The target was a thioesterase domain-containing protein from Dictyostelium.

Target sequence: MTSDNSNNNNNNSGISKVLYEKVENALQDVLEYGGYSVDAFKSMKLKKIRYGYIEFEITVTKELTNSLGSLHGGASSTLLDGIGAFSYMCTQENQKELTFGVTVNMNTNFISGAAIGETIIIKAQVEKLTKTLCFTKATIEKDDGSLVSTAQIIYKIPPKFYSKL

Starting nanobody, numbered sequentially along the chain: QVQLVESGGGLVQAGGSLRLSCAASGFDIIYVSTAWYRQAPGKEREWVAAIRPQFGVTRYADSVKGRFTISRDNAKNTVYLQMNSLKPEDTAVYYCNVDLTDDDGNNYEYWGQGTQVTVSA

Here is the predicted structure of the unmutated complex.
């Protein structure tokens, strides 16, 4: 292992600084837009990034909970989908601008709860990338490793160029 | 084939307004950054404003902040520059610009033909 983490806890060995900066810029765009997902994303901390993989840490806040004080199933789905989309961005090292795909399928299992104040880790891995589809798996775990939820997600990759012929 | 076509320029009195259009073809503007640049006679081309992909976060040069607004209409595949409170120093040819990356990672830079904006005192 030759990585140097002294300057940035989120900078893992084997990842380009350029990809890391592009992913951080994409996160800032999400936060600046301020849409539906902003409450789920505003306290995320990037933990690990590599080709087709990303991990974020978040503390469960009241805004993310259901009426029982546990992480809301909708918030879980938002985190899984969002982090899945970021794992797709982590395959785009050769692109000038990173883009999200469009979610076309999501299968989620809600396994256990997470209470206000608990730390959860959202992990996402691209399993297969074709020209038009990105197949991903994502999980939410507690800091002790216990499983909170899982998802399998498919993103459609829209074409950037049109053919006239 | 990628093409950018600017329009909407003209002669306007100081304090007036103009709206420039950049009609794009051959690609989807939602997935790339689009920028406006301008070039006054005898000066270098300078960046004015940009709109980022998807969420459309906007950025502006200090000289135009609060007076110019970049926007886009995704259905028309067109980017706009609304220019308010125009000053004589805004006189220039205005160009739209995109950088595109293909599936193989090759980068291509595209410019429109430009549209003249003249602001009289």
């Amino acid at each position: 292992m030759t990585s140097d983490n002294s300057n940035n806890n989120n900078n893992n060995s084997g990842i380009s600084k350029v990809l890391y900066e592009k992913v951080e810029n994409a996160l800032q765009d999400v936060l600046e837009y301020g849409g539906y997902s902003v409450d789920a994303f505003k306290s995320m901390k990037l933990k690990k990034i590599r080709y087709g993989y990303i991990e974020f840490e978040i503390t469960v806040t009241k805004e993310l909970t259901n009426s029982l004080g546990s992480l809301h199933g909708g918030a879980s789905s938002t985190l899984l989908d969002g982090i899945g989309a970021f794992s797709y961005m982590c395959t785009q090292e050769n692109q000038k601008e990173l883009t999200f795909g469009v979610t076309v399928n999501m299968n989620t299992n809600f396994i256990s709860g997470a209470a206000i104040g608990e730390t959860i880790i959202i992990k996402a891995q691209v399993e297969k990338l074709t020209k038009t589809l990105c197949f991903t798996k994502a999980t939410i775990e507690k800091d002790d490793g216990s499983l909170v939820s899982t998802a399998q997600i498919i993103y459609k990759i829209p074409p950037k160029f049109y053919s006239k012929l | 084939q990628v093409q950018l076509v600017e329009s909407g320029g003209g002669l306007v009195q100081a304090g007036g307004s103009l709206r420039l259009s950049c009609a794009a073809s051959g690609f989807d503007i939602i997935y790339v950054s689009t920028a406006w640049y301008r070039q006054a006679p005898g000066k270098e081309r300078e960046w004015v404003a940009a709109i980022r992909p998807q969420f459309g976060v906007t950025r502006y040069a200090d000289s135009v902040k609060g007076r110019f607004t970049i926007s886009r209409d995704n259905a028309k595949n067109t980017v706009y520059l609304q220019m308010n409170s125009l000053k004589p120093e805004d006189t220039a040819v205005y160009y739209c610009n995109v950088d595109l990356t293909d599936d193989d990672g090759n980068n291509y830079e595209y410019w429109g033909q430009g549209t003249q904006v003249t602001v009289s005192a």

All structures and binding effects described here were computed, and none was measured.

The first variant combined F27→H in CDR1 with D103→P in CDR3. F27 had grazed target K160, F161 and Y162, and D103 had grazed target N94 and K131. Following these mutations, predicted binding was essentially unaltered. H27 stayed just as peripheral and P103 found no stable partner, so the original side chains probably contributed little. The starting design remained the current lead.

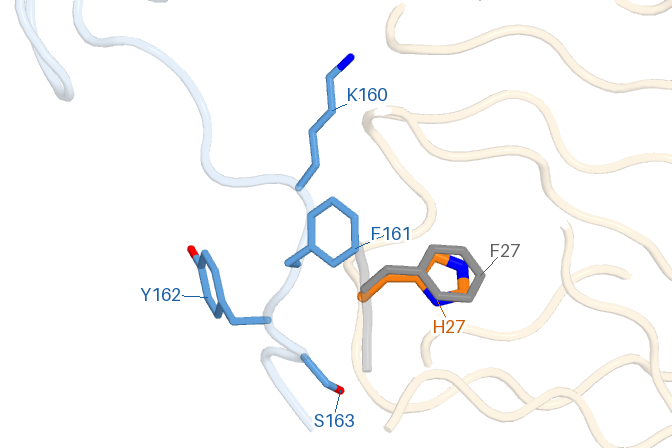
F27→H beside target K160, F161, Y162 and S163, with the old side chain gray, the new one orange and target residues blue. In every panel, a dashed line is a polar contact in that particular model; a bond that most other predictions lack is treated as absent in the text.

T101→H changed a CDR3 threonine that lay against target Q95 and hydrogen-bonded to the target's K96 backbone. In this model, the mutation appeared to leave the binder much worse at binding. No reliable docking arrangement emerged, and the variant was dropped. An imidazole may be too large for a spot so close to the target's main chain.

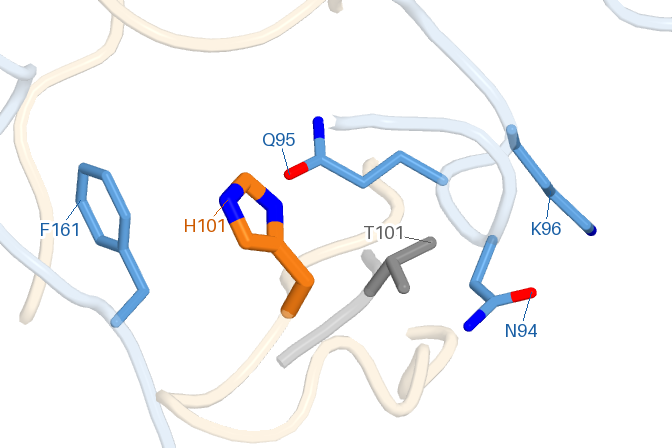
T101→H near target N94, Q95, K96 and F161.

T101→N revisited that position alongside R52→N, which replaced a CDR2 arginine salt-bridged to target D29 and E97. The modelled complex was far weaker than with the current lead. Its geometry was uncertain, and neither mutation was kept. Removing a positive charge from between two carboxylates was probably costly, although the loss of threonine could also have been responsible.

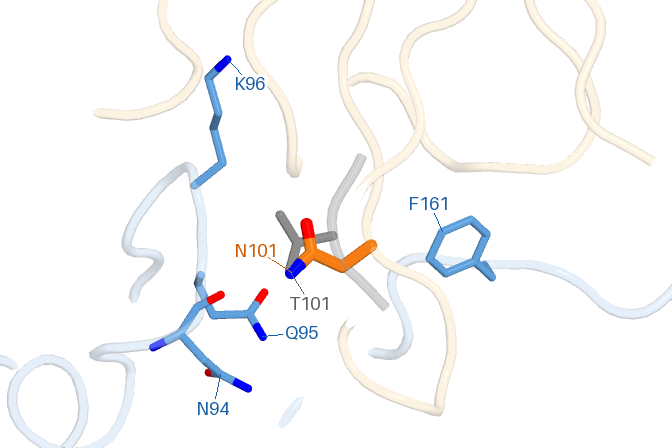
T101→N, with the variant overlaid on the earlier design's pose, near target N94, Q95, K96 and F161.

In CDR2, P53→R was paired with F55→W. The proline had rested on target E97, and the phenylalanine on target D29, V30, Y33 and F100. With these mutations, predicted binding was reduced. R53 gained a salt bridge to target E97 and a hydrogen bond to the target's L98 backbone, while W55 lost touch with D29. The new polar bonds perhaps could not offset a less constrained loop or a poorly seated indole, and the pair was discarded.

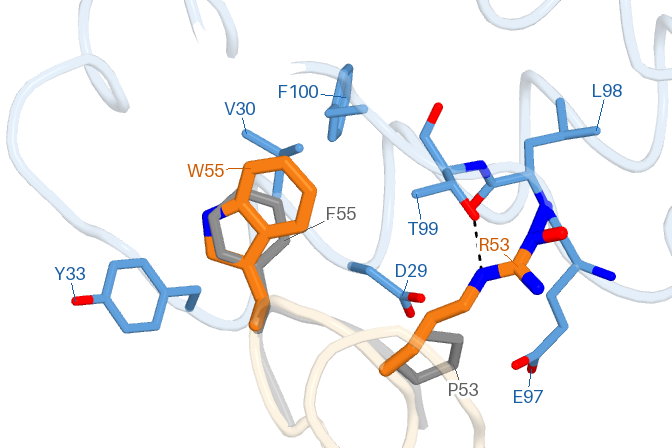
P53→R and F55→W among target D29, V30, Y33, E97, L98, T99 and F100.

D103→Y and D104→H replaced two CDR3 aspartates that only brushed target N94 and, for D103, K131. The pair appeared to make the modelled binder worse and was set aside. Y103 met target K160 and Y162 and formed a backbone hydrogen bond with F161, whereas H104 had no lasting contact. Those contacts did not explain the decline, but losing two negative charges near several target lysines might.

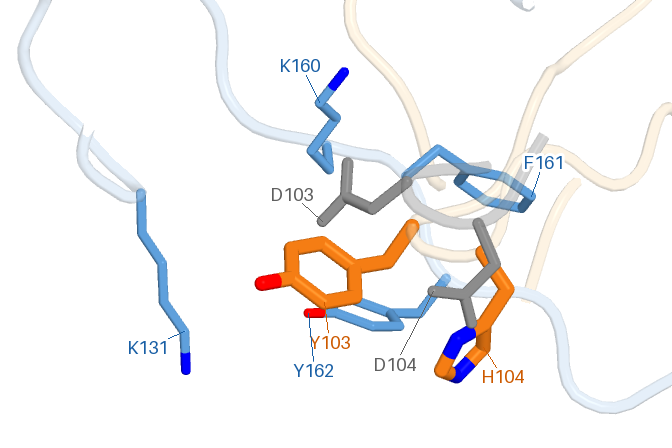
D103→Y and D104→H with target K131, K160, F161 and Y162.

D103→E came with G105→D, at a glycine that had also just skimmed target N94. This variant was predicted to bind more tightly and became the current lead. E103 lay against target Y162 and hydrogen-bonded to the backbones of F161 and S163, while D105 hydrogen-bonded to N94. Since Y103 had made the F161 bond too, the other new bonds or the extra negative charge seemed likelier explanations, though the two mutations could not be separated.

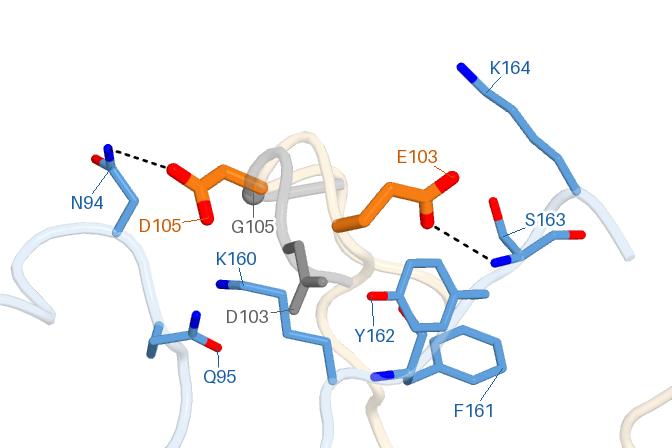
D103→E and G105→D with target N94, Q95 and K160 through K164.

S33→G removed a CDR1 hydroxyl bonded to target E97, and V57→I enlarged a CDR2 side chain resting on target D29 and E32. After these mutations, computed binding was reduced. I57 kept the same partners, but G33 hardly reached E97. Binder Q54 and D105 lost their hydrogen bonds to target F100 and N94, while binder R59 and N107 gained bonds to D29 and N94. The interface seemed to have shifted unfavorably, and the current lead stood.

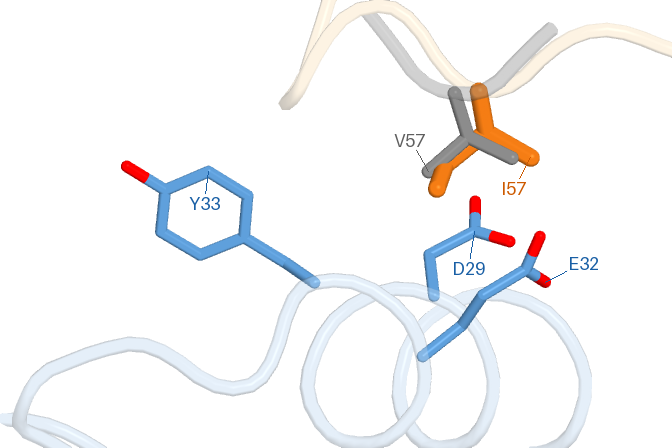
V57→I beside target D29, E32 and Y33.

S33→N and P53→F then enlarged two binder residues that both touched target E97. In the model, they left the binder far poorer at engaging the target. The variant could not be placed with confidence and was abandoned. Crowding around the glutamate was a plausible cause, as was the loss of the proline's hold on the loop.

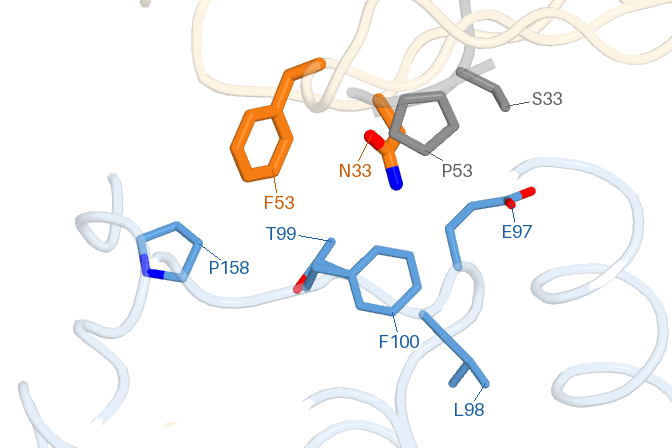
S33→N and P53→F near target E97, L98, T99, F100 and P158.

Y31→D replaced a CDR1 ring lying against target P158 and P159. The resulting complex was predicted to be less tight than the current lead's. D31 reached only P158, and binder F55 lost contact with target D29. Aromatic faces stack well on proline rings, which a short carboxylate probably could not imitate. The tyrosine stayed.

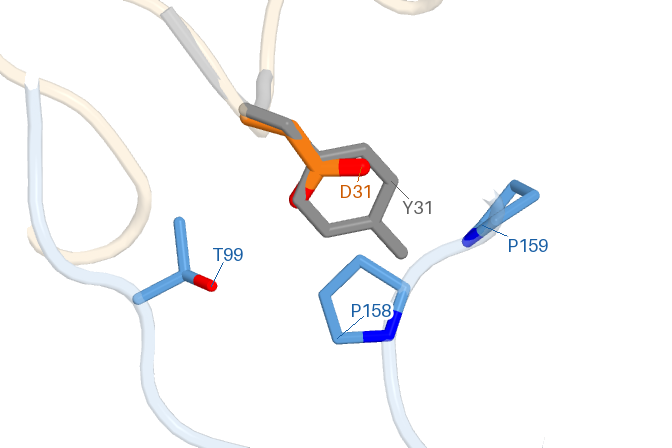
Y31→D against target T99, P158 and P159.

F55→Y added a hydroxyl to the ring contacting target D29, V30, Y33 and F100, while D99→V removed a CDR3 salt bridge to target K96. Following these mutations, predicted binding was enhanced, and both entered the current lead. Y55 kept all four partners and V99 still lay against K96. Binder N107 gained a hydrogen bond to the target's N94 backbone, and binder S33 lost its bond to E97. Valine may have suited the lysine's aliphatic stem, or tyrosine the partly polar patch, but neither was tested alone.

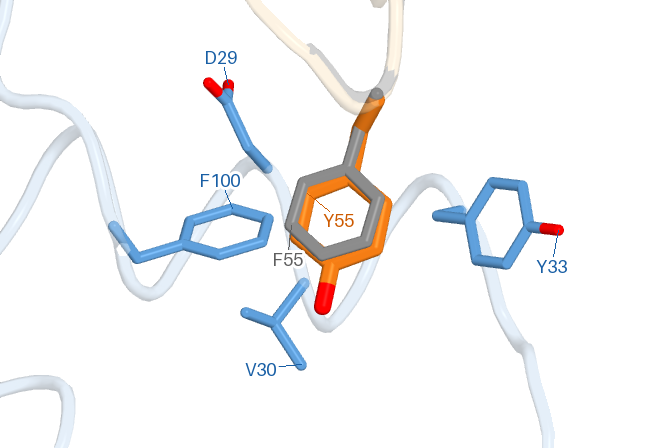
F55→Y among target D29, V30, Y33 and F100.

Y31→V and Y55→V exchanged the ring on the target's prolines and the ring on its V30/Y33/F100 patch for small branched side chains. The model suggested that this left the binder worse at binding, and the variant was not retained. V31 lost target P159, and V55 lost V30 and F100. Hydrophobicity without a ring's reach was apparently insufficient at one or both sites.

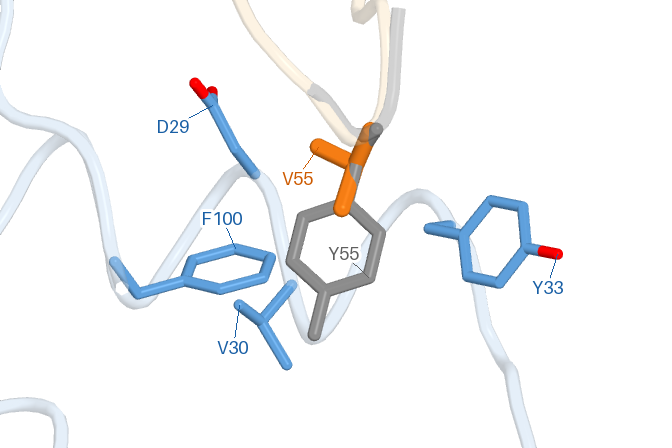
Y55→V with target D29, V30, Y33 and F100.

V57→K introduced a positive charge where valine had met target D29 and E32, and N107→G removed the CDR3 residue bonded to the target's N94 backbone. The predicted complex was much weaker than the current lead's. With no dependable structure, the cause stayed unclear. Lysine might have crowded the nearby binder arginines R52 and R59, or glycine might have loosened CDR3. Both were rejected.

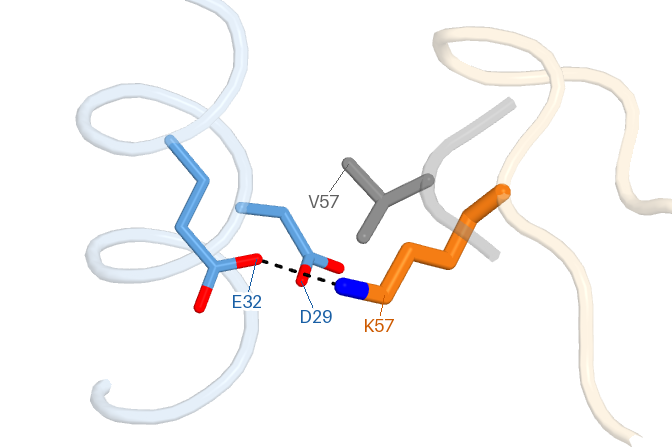
V57→K near target D29 and E32.

P53→A, on its own, trimmed the proline resting on target E97. With this mutation, predicted binding fell sharply, so the proline was kept. A53 held no consistent contact, and new bonds from binder S33 to target E97 and binder R59 to target D29 did not compensate. Together with the arginine and phenylalanine variants, this suggested that proline supplied both a close fit and a useful CDR2 shape.

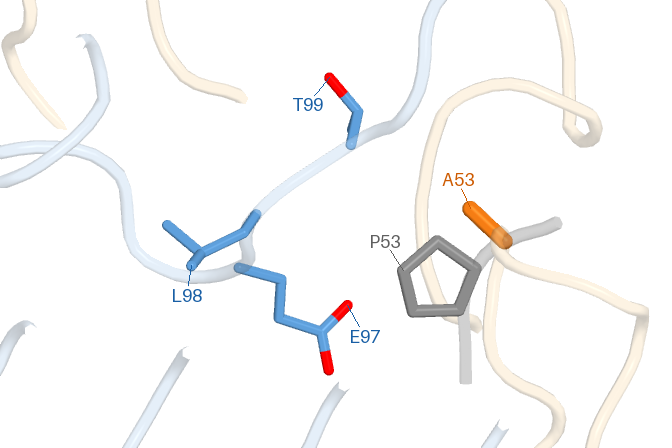
P53→A beside target E97, L98 and T99.

Y31→V returned, now with Q54→W. Y31 had covered the two target prolines, while Q54 in CDR2 had contacted target T99 and F100 and hydrogen-bonded to the F100 backbone. In this model, the pair appeared to make binding far worse and was dropped. No convincing complex was obtained. Tryptophan was probably a poor substitute for a slim amide, although V31 had also featured in an earlier weakened variant.

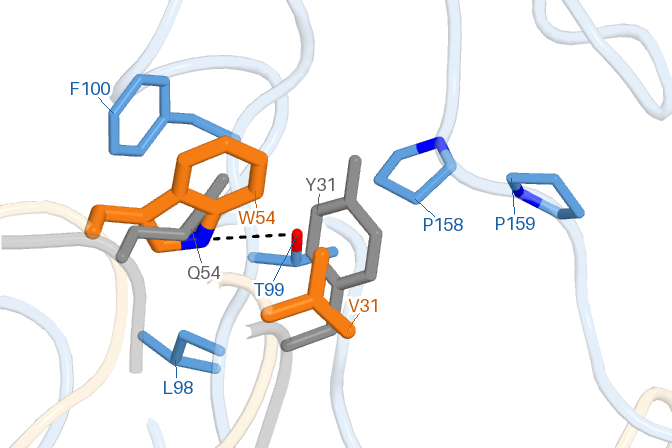
Y31→V and Q54→W near target L98, T99, F100, P158 and P159.

I30→Y changed a CDR1 residue with no persistent target contact. The variant was computed to bind more tightly and became the current lead. Y30 made no stable contact either, but binder P53 now also touched target T99. The benefit was presumably indirect, perhaps through the way CDR1 supported CDR2.

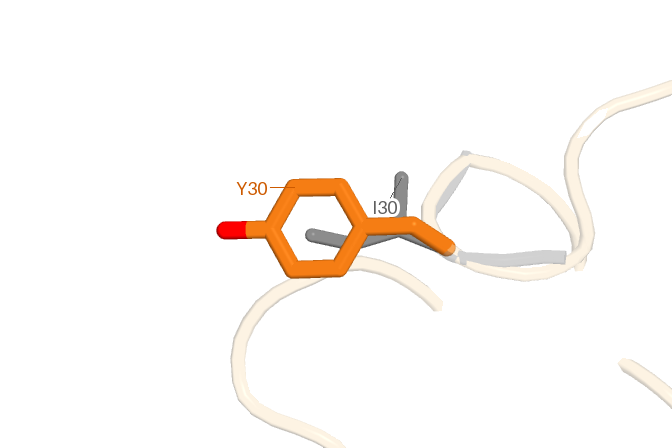
I30→Y, with no target residue close enough to be drawn.

That variant was the best overall, carrying I30→Y, F55→Y, D99→V, D103→E and G105→D. It was predicted to bind far better than the starting nanobody, with a confidently modelled interface.

Final sequence: QVQLVESGGGLVQAGGSLRLSCAASGFDIYYVSTAWYRQAPGKEREWVAAIRPQYGVTRYADSVKGRFTISRDNAKNTVYLQMNSLKPEDTAVYYCNVVLTDEDDNNYEYWGQGTQVTVSA

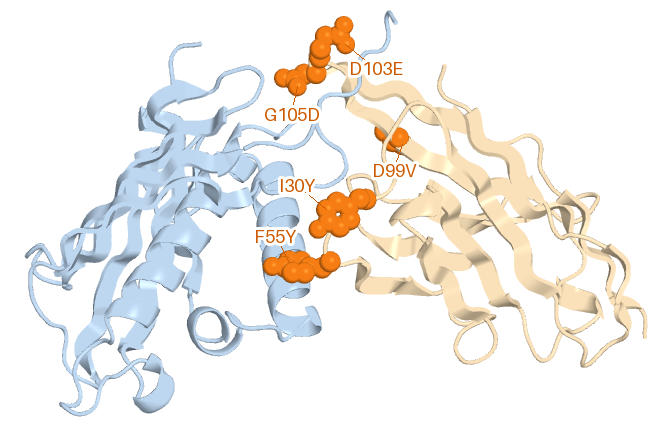
The whole final complex, with the target pale blue, the binder pale orange and side chains that differ from the start as orange spheres.

The predictions favored a binder in which CDR2 carried much of the interface. It had R52 between target D29 and E97, proline at 53, a slim hydrogen-bonding Q54 at the target's F100 backbone, and a single aromatic ring at 55 across target V30, Y33 and F100. Compact V57 and positively charged R59 met target E32. In CDR1, the predictions favored an aromatic Y31 on target P158 and P159, a small S33 beside E97, and tyrosine at the supporting position 30.

For CDR3, they favored a small T101 against target Q95 and an acidic run from 102 to 105, which reached the target's F161–K164 tail and N94. Binder N107 bonded to that asparagine's backbone, while binder V2, L100 and Y110 gathered around target F161. Valine served at binder position 99, where the salt bridge seemed dispensable. The clearest changes to avoid were replacing P53, enlarging T101 and stripping the ring from Y31. Paired mutations also argued, less directly, against neutralizing R52 or the CDR3 acids at 103 and 104, adding bulk at 54, or putting lysine at 57.